# Shaping a minibinder for Cas6

The target is Cas6, a CRISPR-associated endoribonuclease from Bacillota: MLAKLELKLKCEKELTYQMSSLFHGALMELLPEEYADYLHISSLHPYAQHLECREGNWYWVITGLNKEAVKIIIQDTLWKIEYILIKKHDLKVLIVKKNYMETTYKELMDHFYEDDGKRYIQIHFLSPTAFKQNGRYLFYPDLRCVFQSLMNKYDSATAENTMHDEDTLEQICEHAQVIRYDLKSVSFSLEGVRIPSFIGKITIKLHGTDTMANFVNMLFEFGEYSGVGIKTSLGMGYMKIINEGGRK

The starting design is a minibinder of 66 residues: MTKIERKHQRINELFKELFEIADEDDLFDLKIIYYGYSEDESEDEDYLNQLIEFLEKRLAKKRAEQ

The two are predicted to dock like this:
Amino acid sequence: MLAKLELKLKCEKELTYQMSSLFHGALMELLPEEYADYLHISSLHPYAQHLECREGNWYWVITGLNKEAVKIIIQDTLWKIEYILIKKHDLKVLIVKKNYMETTYKELMDHFYEDDGKRYIQIHFLSPTAFKQNGRYLFYPDLRCVFQSLMNKYDSATAENTMHDEDTLEQICEHAQVIRYDLKSVSFSLEGVRIPSFIGKITIKLHGTDTMANFVNMLFEFGEYSGVGIKTSLGMGYMKIINEGGRK
Amino acid sequence: MTKIERKHQRINELFKELFEIADEDDLFDLKIIYYGYSEDESEDEDYLNQLIEFLEKRLAKKRAEQ
């Protein structure tokens, strides 16, 4: 099961995407202690969250990547709240609208079996995104890092170690090319650590077979739930497929 | 025990000590780190070293305030 909860926010203070770590802290205080303790030891989390601004309106977006996370985090907890209070930062954030949607991994895989995958894909990185490579933050959208991250998150969320395959990764990297970008550097701060990151848009052209194009499209559809790169549970790495123009 | 495993053990020891002496404001900040620190960086020696140093400084500061 995959689910997304969108919470439209109203707050007297101006919100920023960097405040997502505070919202994560508030979430951890609302969860059952046993579940929060489980998250402490997890290398990849079965949820993502971030803050985003749409036409002057702020949203908190939370996704669950398996049945347990959807139930505990979204259905039993966040669906029921009417406001968020972060006392230390004098933030009272009202929730004025909630949108809930869910899908299945089967429905995602159905797109993989259909021959309608786009060959030109525009990705919008809506929150600060980074990768960790050889002890350094990589703050541009290297496609190998992007695909590796999505495959690892898929396998972690499904507990089925079937998506990550080095040969598949090599094949999609050989046939995917960034043909346009509009990116800028930003930073994401996490308690004394500044993570150099990027936001913005890339356009990817896919060569190769229709099956490969469908597979890459399915990975990016999953990416709208999982996010991409590091610290997606803390508000980094939200990505969205932009369906403008529809060119193949 | 590997180098990385020893660092995780040290980090967990530091969190145990910090949670015993944390006030309400401090507890909120510590929990943000506690629930997220292993995500994506659990094998990154430099990150783990930076985190250990950060937690050690914070523990020393809090003990001085006791």
């Amino acid at each position: 099961m995959l689910a997304k909860l969108e919470l439209k926010l109203k707050c007297e203070k101006e919100l920023t995407y960097q405040m997502s770590s505070l919202f994560h802290g508030a979430l951890m205080e609302l969860l059952p202690e046993e579940y929060a303790d489980y998250l402490h030891i997890s290398s990849l989390h079965p949820y993502a969250q971030h803050l985003e601004c749409r036409e002057g309106n702020w949203y908190w977006v939370i996704t669950g990547l398996n049945k347990e996370a959807v139930k505990i985090i979204i259905q039993d907890t966040l669906w029921k709240i009417e406001y968020i209070l972060i006392k230390k930062h004098d933030l009272k954030v009202l929730i004025v609208k909630k949108n809930y949607m869910e899908t299945t991994y089967k429905e995602l895989m159905d797109h993989f079996y259909e021959d309608d995958g786009k060959r030109y894909i525009q990705i919008h990185f809506l929150s600060p995104t980074a990768f960790k490579q050889n002890g350094r933050y990589l703050f541009y959208p290297d496609l190998r890092c992007v695909f590796q991250s999505l495959m690892n998150k898929y396998d972690s969320a499904t507990a089925e170690n079937t998506m990550h395959d080095e040969d598949t990764l090599e094949q999609i990297c050989e046939h995917a090319q960034v043909i346009r970008y509009d990116l800028k550097s930003v930073s994401f701060s996490l308690e004394g650590v500044r993570i150099p990151s990027f936001i913005g848009k890339i356009t990817i052209k896919l060569h190769g077979t229709d099956t490969m194009a469908n597979f890459v499209n399915m990975l990016f559809e999953f990416g709208e739930y999982s996010g991409v790169g590091i610290k997606t549970s803390l508000g980094m790495g939200y990505m969205k497929i932009i369906n403008e123009g529809g060119r193949k | 025990m590997t180098k990385i495993e020893r660092k995780h053990q040290r980090i967990n020891e530091l969190f145990k000590e910090l949670f015993e002496i944390a006030d309400e404001d401090d507890l909120f900040d510590l929990k943000i780190i506690y629930y997220g620190y292993s995500e994506d960086e659990s094998e990154d020696e430099d990150y783990l070293n930076q985190l250990i140093e950060f937690l050690e400084k914070r523990l020393a500061k809090k003990r001085a305030e006791q």

The site on the target includes a helical patch around Leu22, Gly25 and Glu29, with Ile86 and Lys88 nearby. It extends past His45 and Lys231 to strands and loops bearing Lys132, Tyr137 and the stretch from Leu190 to Ile195.

All structures and binding outcomes here are computed predictions, not measurements. Each mutant is compared with the baseline, the best design so far, which at first is the starting design.

## 1. E41D

The binder's Glu41, in a loop, forms salt bridges with target Lys132 and Lys231 and a hydrogen bond to Tyr137. Is it correct to say that E41D outperforms the baseline in predicted binding?

Result: No, it is predicted to underperform. The mutant has no reliable pose. Aspartate keeps the charge but is one carbon shorter, so it may struggle to reach the same partners.

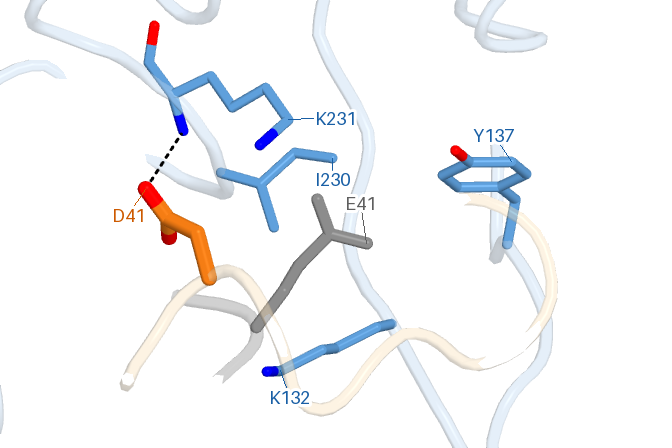
E41D, with the old side chain in gray, the new one in orange, and target Lys132, Tyr137 and Lys231 in blue. In every panel, a dashed line is a polar contact in that particular model; the text counts only contacts that most of the models share.

## 2. D25K

Asp25, in the binder's second helix, rests against target Lys88. Is the charge-reversed D25K mutant predicted to be a poorer binder than the baseline?

Result: No, it is modelled as roughly equivalent, and the change is not kept. Lysine rests against the same target residue, which suggests that charge matters little here.

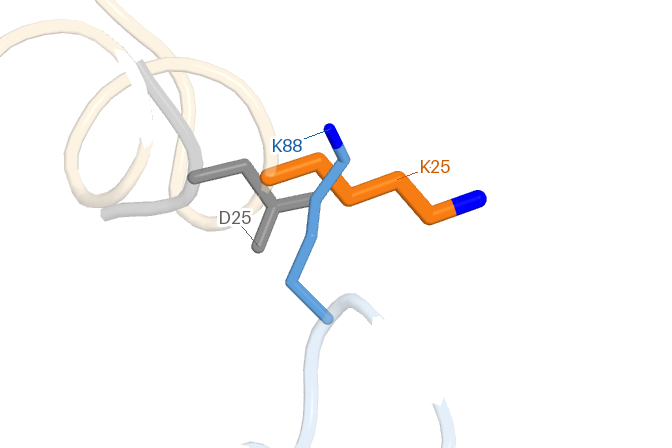
D25K beside target Lys88.

## 3. E41L

Nonpolar leucine replaces the binder's Glu41, the partner of target Lys132, Tyr137 and Lys231. True or false: the E41L mutant is expected to bind less tightly than the baseline?

Result: False; it is expected to bind far more tightly and becomes the baseline. Leu41 makes only a backbone hydrogen bond to target Lys132. Elsewhere, the binder gains contacts with target His89 and Leu190 and loses two hydrogen bonds to His40. The local contacts do not explain so large a gain; leucine may favor a loop shape that seats the whole binder better.

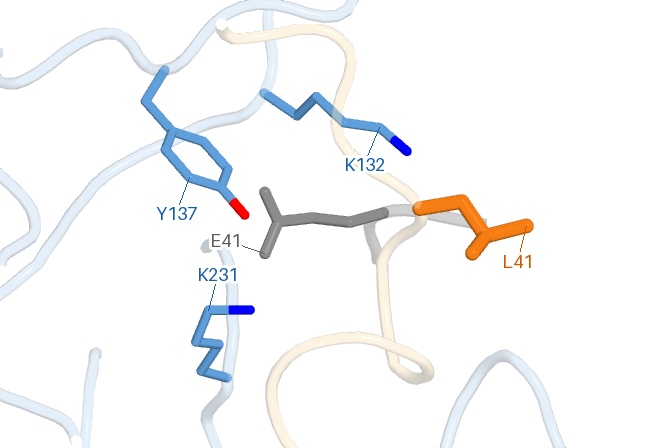
E41L with target Lys132, Tyr137 and Lys231.

## 4. D44S

The binder's loop residue Asp44 lies against target Arg136 and Tyr137 and forms hydrogen bonds with the backbone of Gly135 and Tyr137. Is D44S likely to make the binder stickier?

Result: No, it is predicted to be far less sticky. Serine only grazes target Gly135 and Tyr137, and the binder's Ser42 and Glu43 lose packing too. Aspartate probably holds this stretch of loop against the target.

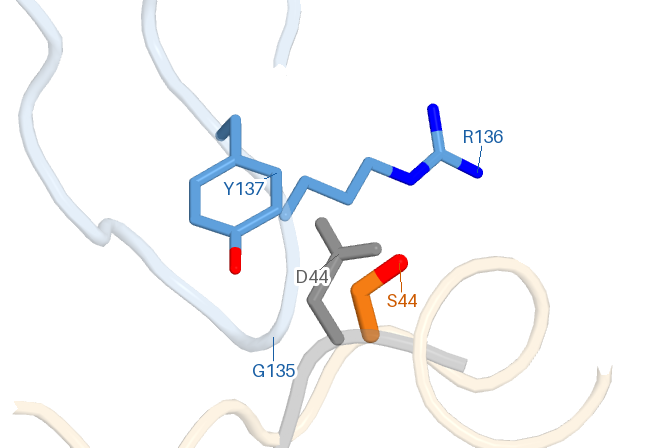
D44S with target Gly135, Arg136 and Tyr137.

## 5. Y47G

Tyr47, in the binder's third helix, nestles against target Tyr137, Val193 and Ile195. Is it correct to expect Y47G to outperform the baseline?

Result: No, its predicted binding is far weaker, and it has no dependable pose. Glycine removes a ring that spans two parts of the site, and it may also loosen the helix.

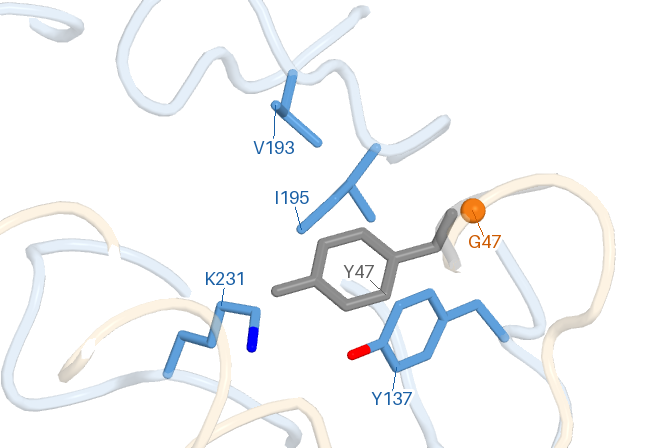
Y47G overlaid on the baseline pose, with target Tyr137, Val193 and Ile195.

## 6. D26Q

Asp26, in the binder's second helix, makes no lasting contact with the target. Is D26Q, which removes its charge, modelled as a poorer binder?

Result: No, predicted binding is about the same, so the baseline stays. Glutamine finds no steady partner either, which probably explains the tolerance.

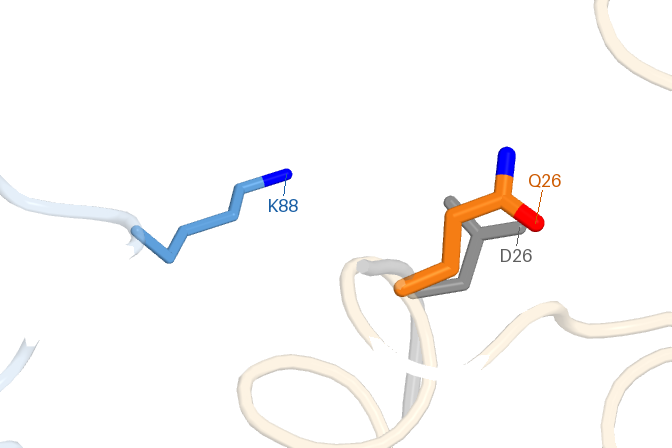
D26Q with target Lys88.

## 7. F28E

Phe28, in the binder's second helix, covers target Leu22, Gly25, Glu29, Ile86 and His89. True or false: the F28E mutant is predicted to bind less tightly than the baseline?

Result: True, its computed binding is weaker. Glutamate forms a hydrogen bond to the backbone of target Lys88, and the binder shifts position. That polar contact seems a poor trade for the broad packing of a ring.

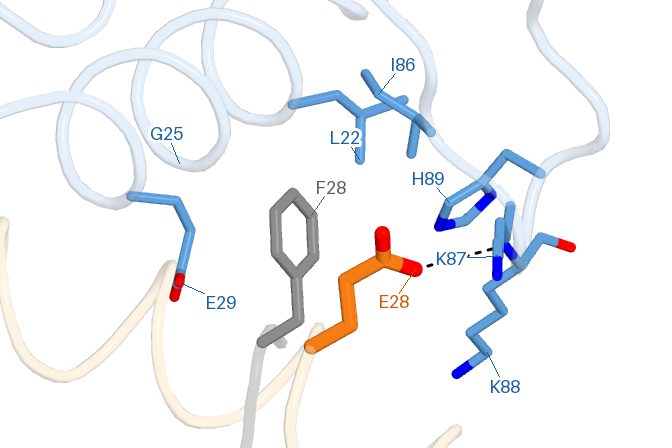
F28E among target Leu22, Gly25, Glu29, Ile86, Lys88 and His89.

## 8. F28V

Small, nonpolar valine replaces the binder's Phe28, whose ring spans the target from Leu22 and Gly25 to Ile86 and His89. Is F28V likely to make the binder stickier?

Result: No, it is expected to be less sticky. Valine just brushes target Glu29, and the binder's Asp29 loses its hydrogen bond to target His89. Being nonpolar is apparently not enough at this position.

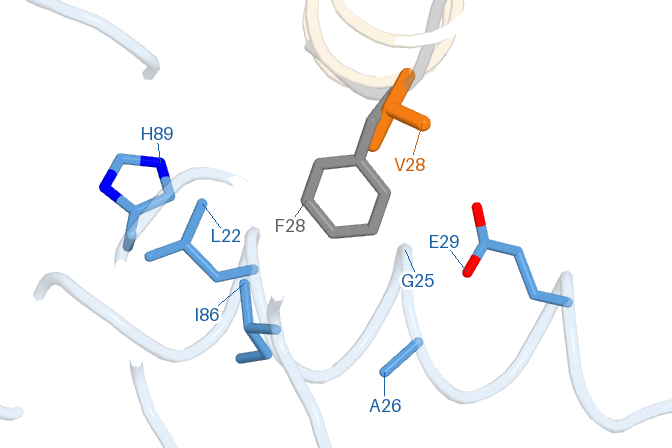
F28V among target Leu22, Gly25, Glu29, Ile86 and His89.

## 9. D40Q

The binder's loop residue Asp40 forms a salt bridge with target Lys231, touches Ile230, and makes hydrogen bonds to Tyr137 and, through its backbone, Lys132. Is it correct to say that D40Q outperforms the baseline in modelled binding?

Result: No, it is predicted to underperform badly. No trustworthy pose emerges. Glutamine is neutral and longer, so it cannot form the salt bridge and may fit this spot poorly.

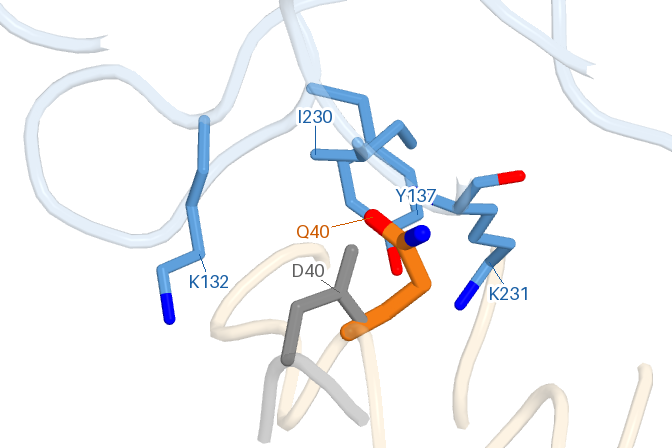
D40Q overlaid on the baseline pose, with target Lys132, Tyr137, Ile230 and Lys231.

## 10. I32F

Ile32, in the binder's second helix, sits against target Ser21, Leu22 and Gly25. Is the I32F mutant expected to be a poorer binder than the baseline?

Result: Yes, it is predicted to be far poorer, and its placement is uncertain. Isoleucine already lies close to the target helix, so there is probably no room for a rigid ring.

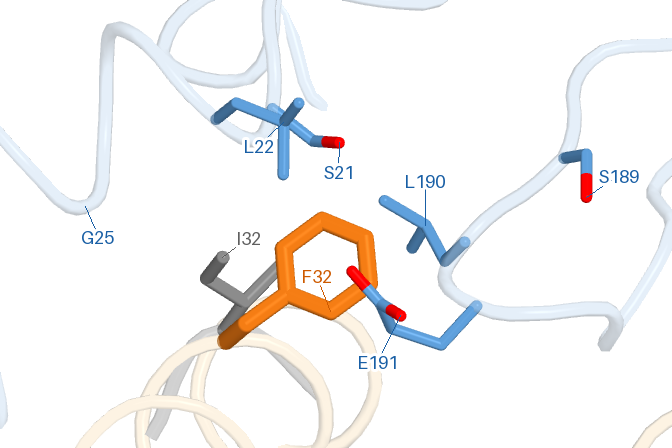
I32F overlaid on the baseline pose, with target Ser21, Leu22, Gly25, Leu190 and Glu191.

## 11. L41S

The binder's Leu41 contacts target Lys132 through a backbone hydrogen bond. True or false: L41S, with its small polar side chain, is modelled to bind less tightly than the baseline?

Result: True, predicted binding is far weaker, with no convincing pose. Serine has the same backbone groups, so that bond does not explain the difference. A larger nonpolar side chain may help organize the loop.

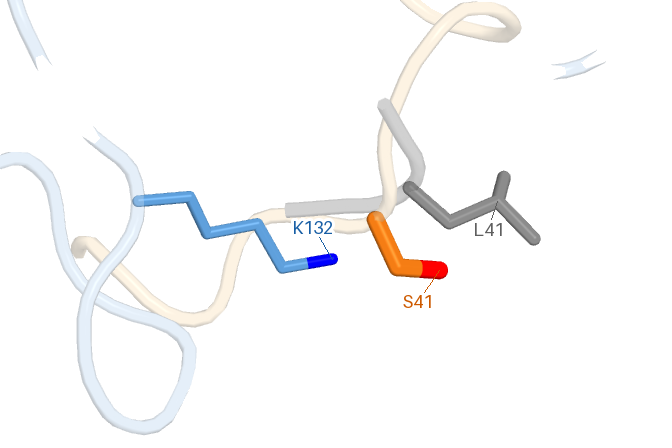
L41S beside target Lys132.

## 12. D29G

Asp29, in the binder's second helix, forms a salt bridge with target Lys88 and a hydrogen bond to His89, and lies against the similarly charged Glu191. Is D29G likely to make the binder stickier?

Result: Yes, it is predicted to be stickier, and D29G joins E41L in the baseline. Glycine scarcely meets target Glu191. The binder's Ile32, Gln50 and Leu51 gain contacts with target Glu191, Arg194 and Val193, respectively, while some packing elsewhere is lost. Relief from charge repulsion plausibly outweighs the lost polar bonds.

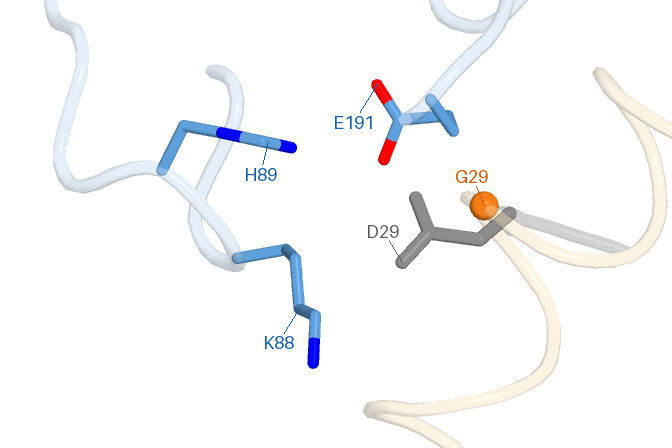
D29G with target Lys88, His89 and Glu191.

## 13. L41P

In this baseline, the binder's Leu41 only skims target Lys132. Is it correct to expect L41P, which stiffens the loop, to outperform the baseline?

Result: No, it underperforms in predicted binding. Proline makes a backbone hydrogen bond to target Lys132. The binder's Asp40 gains a salt bridge to that lysine but loses its bonds to target Tyr137 and Lys231. Proline may be steering its neighbor into a less useful position.

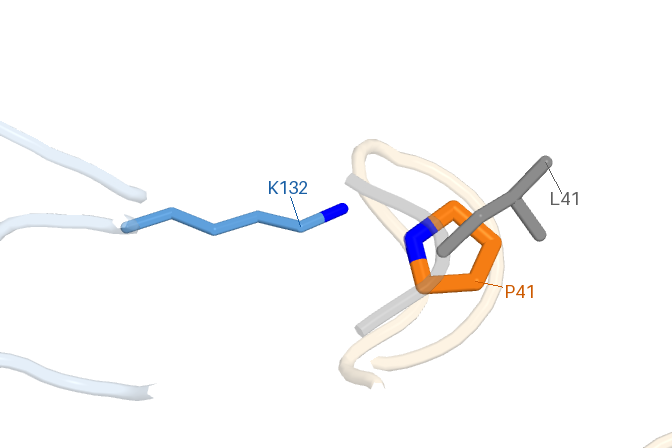
L41P beside target Lys132.

## 14. E39Y

Glu39, at the end of the binder's second helix, fits against target His45 and Lys231 and forms a hydrogen bond to the latter's backbone. Is E39Y predicted to be a poorer binder than the baseline?

Result: Yes, its computed binding is far poorer. The mutant cannot be placed with confidence. Tyrosine may be too bulky here and unable to reproduce glutamate's hydrogen bond.

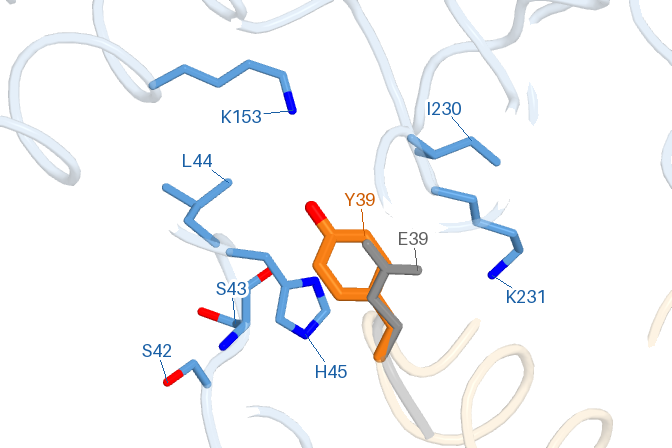
E39Y overlaid on the baseline pose, with target Ser43, His45, Ile230 and Lys231.

## 15. I33L

Ile33, in the binder's second helix, touches target Glu191 and Val193. True or false: the I33L mutant is expected to bind less tightly than the baseline?

Result: False; it is expected to bind more tightly, and I33L is carried forward. Leucine keeps both contacts and adds target Leu190. The binder's Tyr35 also engages target His45, though its Gln50 and Leu51 lose packing. Leucine branches farther from the backbone, which probably suits both this surface and the helix.

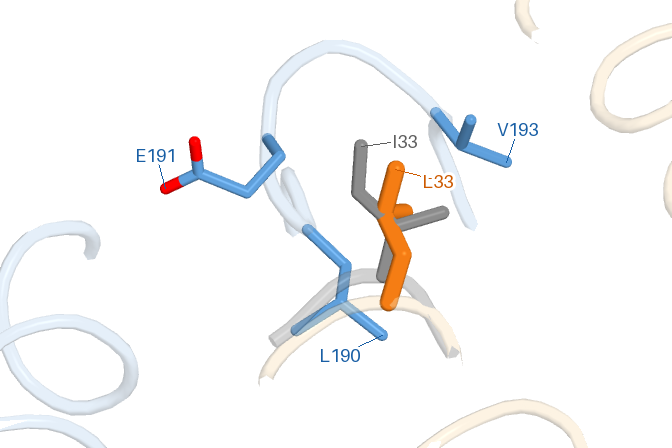
I33L with target Leu190, Glu191 and Val193.

## 16. L41P

With I33L in place, the binder's Leu41 makes a backbone hydrogen bond to target Lys132. Is L41P likely to make this version stickier?

Result: No, it is modelled as less sticky. Proline keeps the backbone bond and the binder's Glu39 gains a hydrogen bond to target Ser233, but binder Asp40 again loses its bond to target Tyr137. The repeated loss suggests that proline distorts the loop.

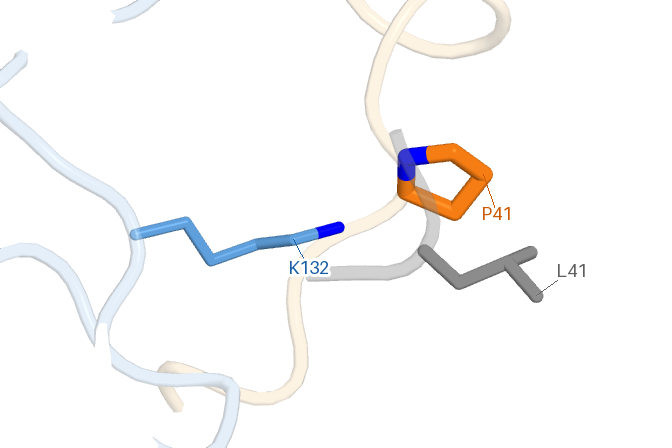
L41P with target Lys132.

## 17. F28L

The binder's Phe28 now lies across target Leu22, Gly25, Glu29 and Ile86. Is it correct to say that F28L, which keeps a sizeable nonpolar side chain, outperforms the baseline in predicted binding?

Result: No, it is predicted to underperform by a wide margin. Leucine reaches only target Gly25, and the binder's Tyr35 loses its hold on target His45 and Tyr47. The flat ring may help seat the entire helix.

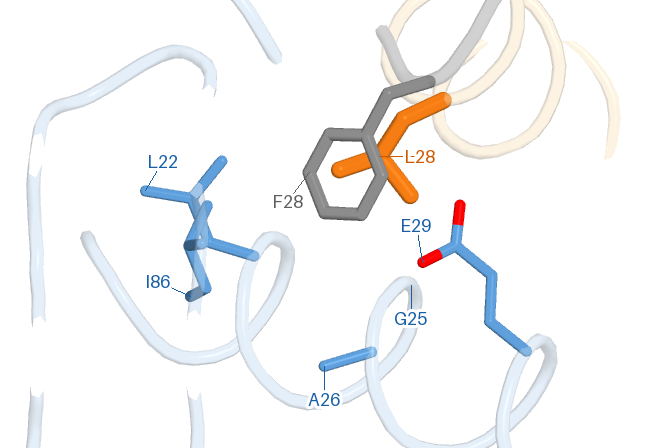
F28L among target Leu22, Gly25, Glu29 and Ile86.

## 18. F28E

Glutamate replaces the binder's Phe28 over target Leu22, Gly25, Glu29 and Ile86, this time with D29G and I33L present. Is F28E expected to be a poorer binder than this baseline?

Result: Yes, it is predicted to be poorer. Glutamate makes only glancing contact with target Leu22 and Lys88, and the binder's Tyr35 lets go of target Ser233. Lost ring packing is again the likely cause, though the contacts do not explain why leucine costs more than glutamate.

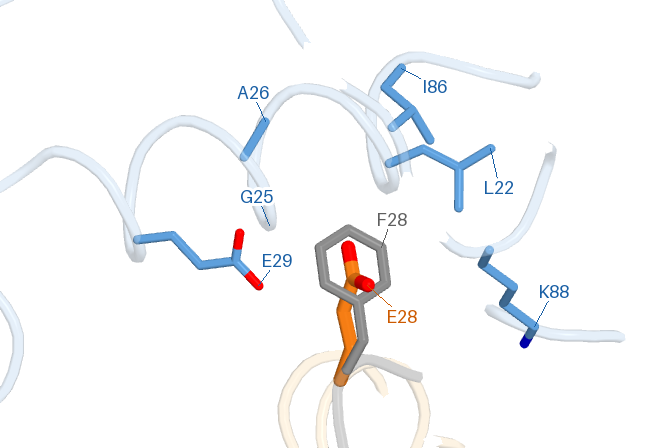
F28E among target Leu22, Gly25, Glu29, Ile86 and Lys88.

## What Cas6 wants from a binder

The best design combines D29G, I33L and E41L and is predicted to bind far better than the start: MTKIERKHQRINELFKELFEIADEDDLFGLKILYYGYSEDLSEDEDYLNQLIEFLEKRLAKKRAEQ

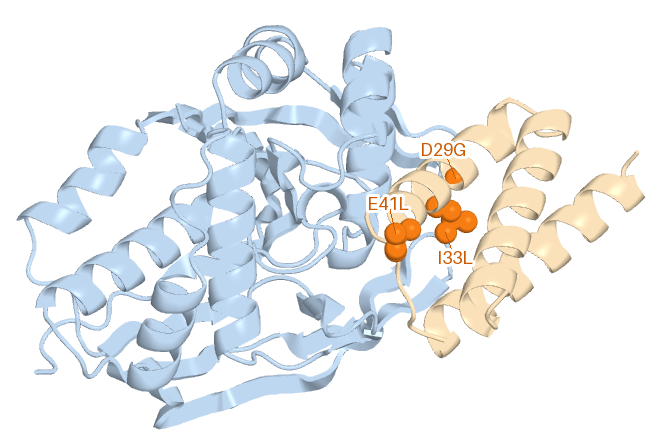
The final complex, with the target in pale blue, the binder in pale orange, and side chains that differ from the start as orange spheres.

The predictions favor closely fitted nonpolar side chains along the binder's second helix. Position 28 needs an aromatic ring over target Leu22, Gly25 and Ile86, position 32 prefers isoleucine to a bulkier ring, and position 33 prefers leucine against target Leu190 and Val193. At binder position 29, glycine does better than an acid beside target Glu191. The binder's Tyr35 also makes extensive contacts, though no mutant tests it.

Farther along the binder, the predictions favor Glu39 and Asp40 against target Lys231, Asp44 along the target backbone at Gly135 and Tyr137, and leucine at position 41. In the third helix, they favor the ring of Tyr47 over target Tyr137, Val193 and Ile195.

Binder positions 25 and 26 appear tolerant. The changes to avoid, by these predictions, are removing the rings at 28 or 47, adding rings at 32 or 39, swapping the aspartates at 40 or 44 for neutral polar residues, and placing proline or a polar side chain at 41.